Engineer: The target is the protein with UniProt accession P40896.

Target sequence: MLMPKSVALLRIRYTLEAALARGFTTVRDCGGAEGFLKAEIRQGSLNGPRLITCGHAISQTGGHGDLRSGALPASAFDSCSCHFGQVGVVADGVPECYKAAREEFRRGADFIKIMGGGGVASPTDKISNKQFCDDEIKALVDVANSYHTYVTAHAYTAEAIQNCIKLGVKGIEHGNLLDERTAELMAELGCYLTPTLVTYKVMGSDQFSAFLGPENSRKNTEVLYKGIDAMKIAQKKKVKICFGSDLLGPLYGYQTQEFRIRGKVQTTQEILLSATVTPAEMNGLGDKLGQIKPGFIADLLMMKSNPLDDITILDEPESNILFVMKEGRIY

Starting minibinder: GDEVRIEIYIFPGQSPELAELLKEALKLLKKEFGAELEVEIRVGAGFIRLEVRIDSPEAERLREAIRMLLFELIYALMEGDPEAIERALRELKELLDEL

Analyst: All structures and binding outcomes here are computed predictions, not measurements.

Engineer: The first round puts A45V and F71Y into the binder. Would this variant be preferred over the start?

Analyst: No, the start is predicted to bind better and remains the current lead. The mutations enlarge a loop residue and add a hydroxyl to a ring in helix 2. Neither design is placed reliably on the target, so contacts cannot explain the result.

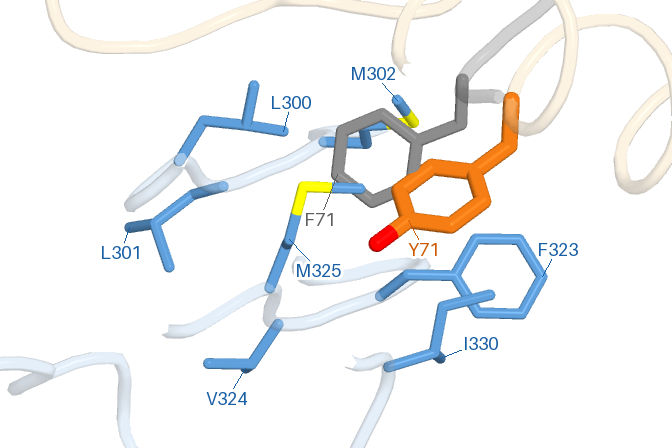
F71Y near target Leu300, Met302, Phe323 and Met325, with the old side chain gray, the new one orange and target residues blue. Only one of the repeated predictions is pictured each time, with dashes for its possible hydrogen bonds; a bond that most other predictions lack is treated as absent in the text.

Engineer: Characterise the outcome of Y9L with F71M.

Analyst: Predicted binding is impaired. Aromatic rings in strand 1 and helix 2 give way to smaller hydrophobic side chains. The binder's placement stays uncertain, and neither mutation can be singled out.

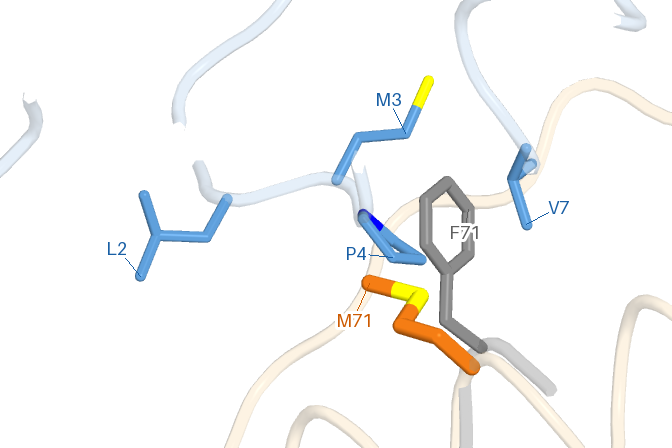
F71M, with the old binder laid onto the new pose, near target Leu2, Met3, Pro4 and Val7.

Engineer: A45L with M78Q would impair recognition of the target. True?

Analyst: True, in the prediction. The loop gains a larger hydrophobic group while helix 2 gains a polar amide. Again there is no dependable pose to interpret, and the start keeps its place.

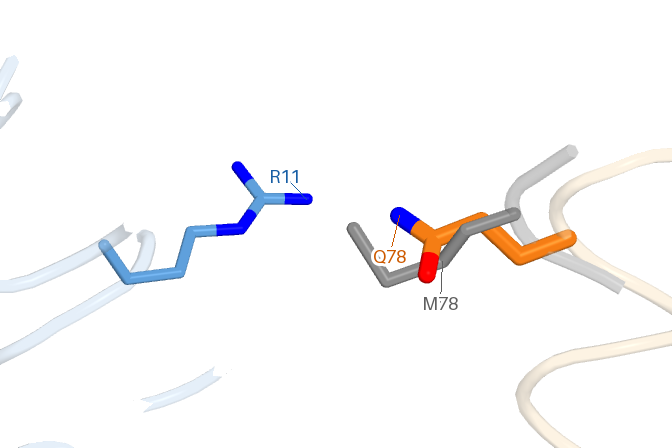
M78Q, with the old binder laid onto the new pose, near target Arg11.

Engineer: Do G44E and A45N make this a weaker binder?

Analyst: Not weaker; it is predicted to be far stronger and becomes the current lead. The binder now has a defined pose, with its loop residue Asn45 making a backbone hydrogen bond to target Gln269. Glu44, in the binder's strand 2, has no lasting contact. Replacing a flexible glycine may steady that strand, but the two contributions cannot be separated.

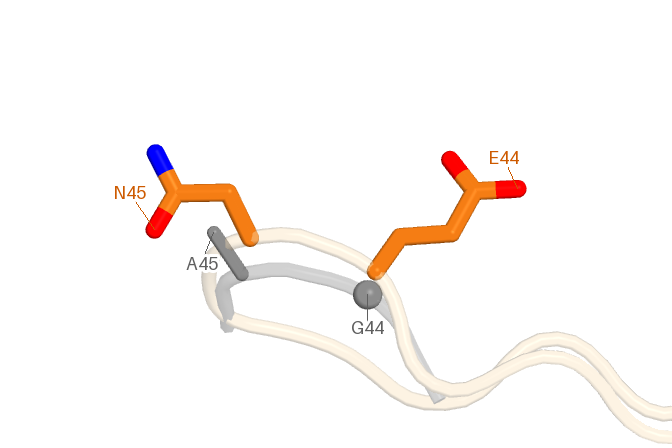
G44E and A45N, with the old binder laid onto the new pose and no target residue near enough to draw.

Engineer: Is a variant adding Q14I and E17L worse than the current lead?

Analyst: Yes, its computed binding is worse. In the binder's loop, Ile14 reaches target Ile292, where Gln14 had no steady partner. Position 17, in helix 1, meets target Pro294 as either glutamate or leucine. Binder Ile8 and Tyr9 gain contacts with target Met302 and Met303, but Phe11 leaves target Leu308, and Pro12 loses target Val277 and its backbone hydrogen bond to Ile292. The added hydrophobicity brings no net benefit, so both mutations are dropped.

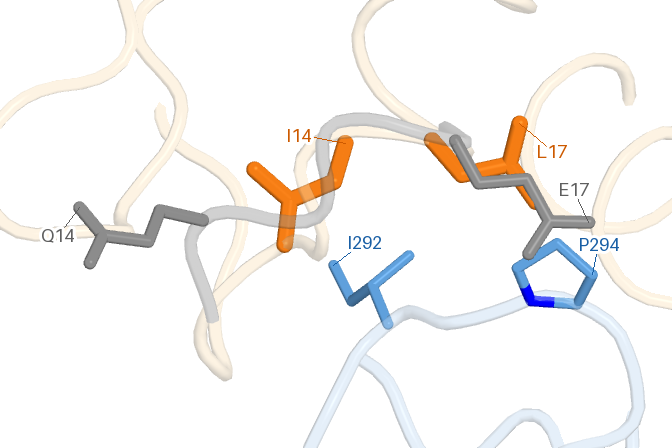
Q14I and E17L beside target Ile292 and Pro294.

Engineer: After F11W and F71L, does the binder attach better?

Analyst: No, it is expected to attach far less well. In the current lead, Phe11 in strand 1 rests against target Leu272 and Leu308, while Phe71 covers target Leu300, Met302, Phe323 and Met325. The variant loses its reliable pose. Tryptophan may crowd one hydrophobic site, or leucine may underfill the other.

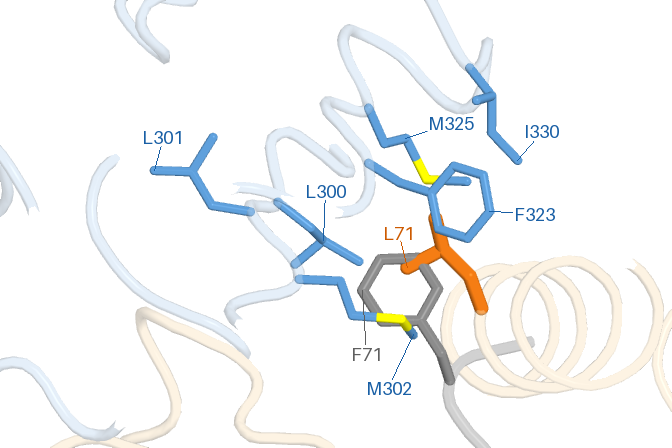
F71L among target Leu300, Met302, Phe323 and Met325.

Engineer: Would F11M with Q14L be preferred over the current lead?

Analyst: No, the current lead is predicted to bind better. Binder Met11 trades the ring's contacts with target Leu272 and Leu308 for Leu301, Met303 and Leu314, including a backbone hydrogen bond to Leu301. Binder Leu14 newly touches target Leu273, Val277 and Gln291. However, binder Pro12 loses its bond to target Ile292, and Glu17 leaves target Pro294. The new contacts may not repay that rearrangement.

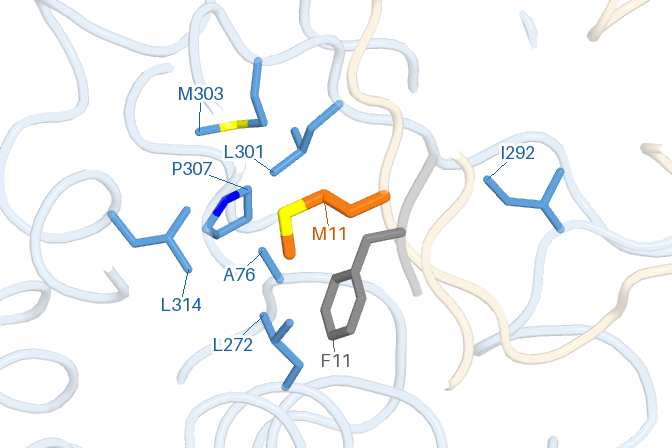
F11M, with the old binder laid onto the new pose, near target Leu272, Leu301, Met303 and Leu314.

Engineer: What is the outcome of Q14V with R67L?

Analyst: Predicted binding is greatly improved, making this the current lead. Binder Val14 gains a contact with target Ile292. In helix 2, Leu67 lies against target Met302 as arginine did, plausibly suiting that nonpolar side chain better without the charge. Binder Ile8 also reaches Met302, and Tyr9 touches target Lys304 and forms a backbone hydrogen bond with Met303. Similar strand contacts appeared in the losing variants with Ile14 and Leu14, so they alone don't explain the gain, and neither mutation can take sole credit.

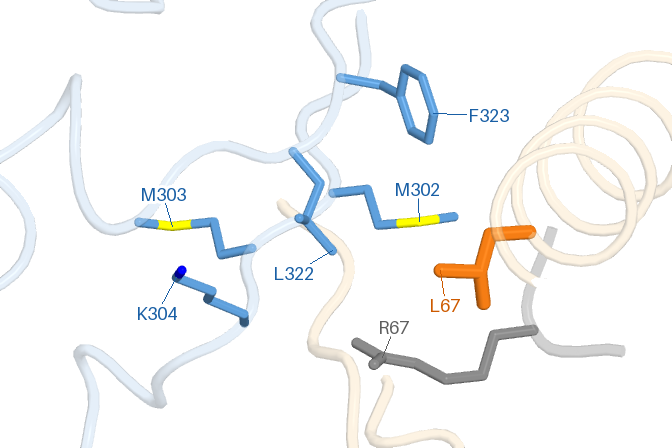
R67L near target Met302, Lys304, Leu322 and Phe323.

Engineer: L67F would impair recognition. True?

Analyst: True, modelled recognition is severely impaired, so leucine stays. Binder Phe67 keeps target Met302 and adds Leu322, but Tyr9 loses target Lys304 and Pro12 loses target Gly290 and Leu300. Binder Glu44 also comes close to target Asp309, another negative charge. The larger ring seems to push the binder into a poorer fit.

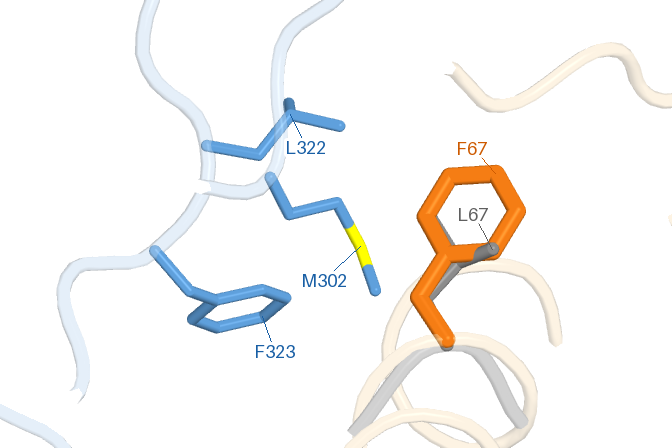
L67F beside target Met302, Leu322 and Phe323.

Engineer: Does F47L weaken the binder?

Analyst: No, it is predicted to be about equivalent, and the current lead stands. Phe47, in the binder's strand 3, touches target Leu272 and Leu308; leucine touches Pro307 and Leu308. An aromatic ring appears unnecessary here.

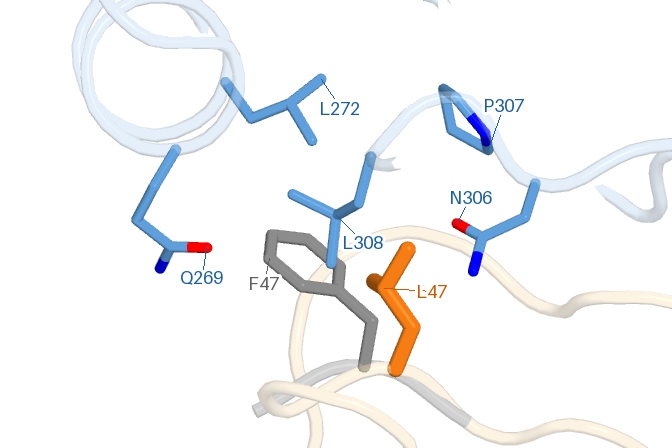
F47L near target Leu272, Pro307 and Leu308.

Engineer: Is F47A worse than the current lead?

Analyst: Yes, far worse by prediction, and it is set aside. Alanine still reaches target Leu308 but loses Leu272. Strand 1 also shifts: binder Tyr9 loses its hydrogen bond to target Met303, and Ile10 leaves target Met302, although Phe11 and Pro12 find extra contacts. A methyl group is probably too small to support this edge of the interface.

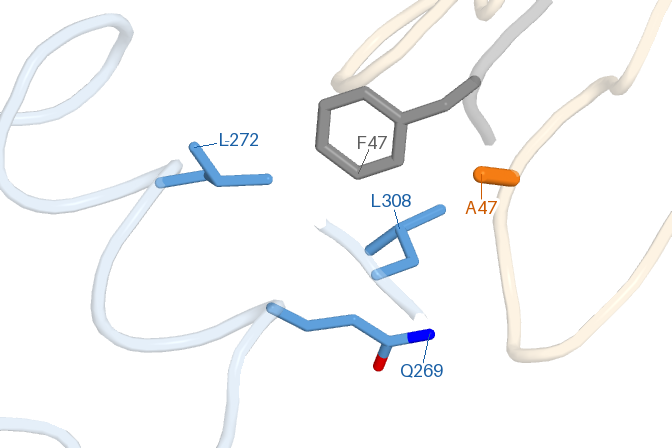
F47A near target Gln269, Leu272 and Leu308.

Engineer: Does the binder attach better after F47I?

Analyst: Yes, it is predicted to attach better, and this becomes the current lead. Isoleucine keeps target Leu308 and gives up Leu272, just as alanine did, so its partners don't explain the gain. It may supply the bulk alanine lacks, while its beta-branched shape suits a strand better than leucine or phenylalanine.

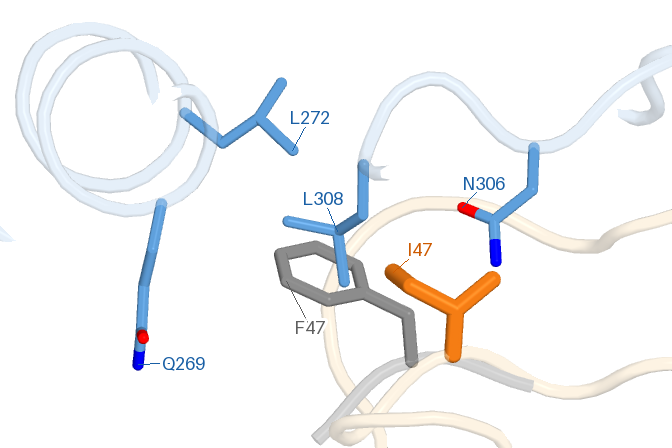
F47I near target Leu272, Asn306 and Leu308.

Engineer: Would L21Y with Y75N be preferred?

Analyst: No, the current lead is expected to bind better. In helix 1, binder Tyr21 settles against target Pro294, which leucine only grazed. In helix 2, Asn75 keeps target Ala298 and Met325 but loses the tyrosine's contact with Gly328, and binder Pro12 slips off target Thr276. A small polar amide probably covers this nonpolar patch poorly, though either mutation could be responsible.

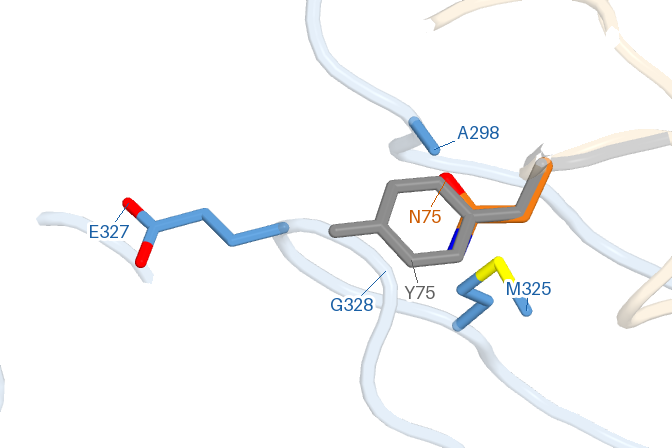
Y75N beside target Ala298, Met325, Glu327 and Gly328.

Engineer: Characterise the outcome of P12T.

Analyst: Predicted binding is greatly impaired, so proline stays. Pro12 sits in a binder loop against target Thr276, Gly290, Gln291, Ile292 and Leu300. With threonine, the binder has no trustworthy placement. Proline's rigid ring probably both fills this site and holds the loop in shape.

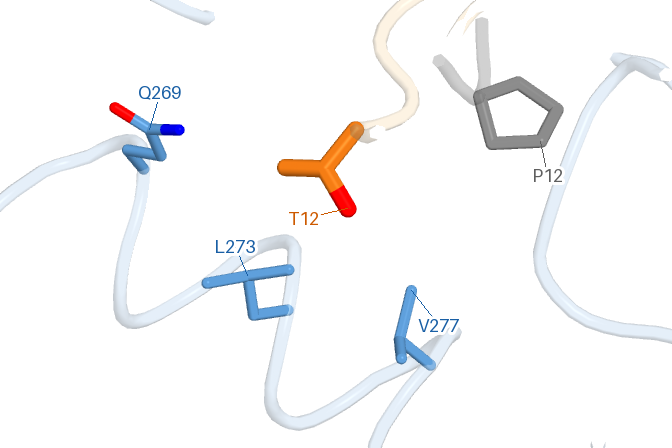
P12T, with the old binder laid onto the new pose, near target Gln269, Leu273 and Val277.

Engineer: Which design ranks highest overall?

Analyst: The one carrying Q14V, G44E, A45N, F47I and R67L. It is predicted to bind far better than the start, with a confidently modelled interface.

Its sequence: GDEVRIEIYIFPGVSPELAELLKEALKLLKKEFGAELEVEIRVENGIIRLEVRIDSPEAERLREAILMLLFELIYALMEGDPEAIERALRELKELLDEL

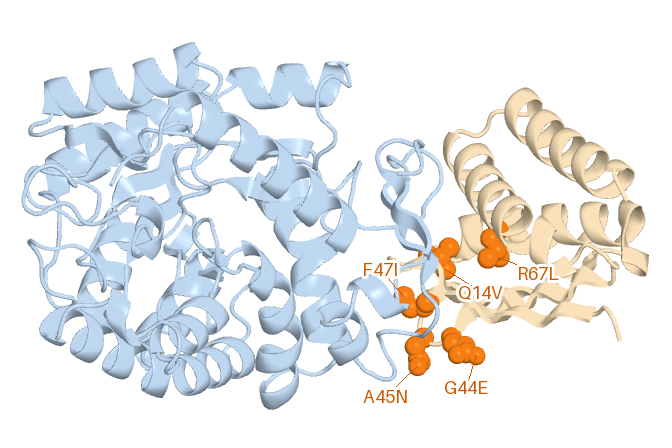
The whole final complex, with the target pale blue, the binder pale orange and side chains that differ from the start as orange spheres.

Engineer: What does this target want from a binder?

Analyst: The predictions favor backbone pairing surrounded by well-fitted hydrophobic side chains. Binder Tyr9 and Phe11 pair with the backbone of target Met303 and Leu301, while Gly13 and Ser15 bond to target Ile292. Helix 2 lays Leu67, Met68, Phe71, Ile74, Tyr75 and Met78 across the target surface around Leu300, Met302, Phe323 and Met325.

Single mutations give the clearest preferences: proline at binder position 12, isoleucine at 47, and leucine over phenylalanine at 67. Paired mutations less directly support Glu44 with Asn45, Val14 with Leu67, and keeping Phe11, Phe71 and Tyr75. The predictions argue against threonine at 12, a tiny side chain at 47 or a bulky ring at 67, and against assuming that an extra hydrophobic contact helps when it displaces others.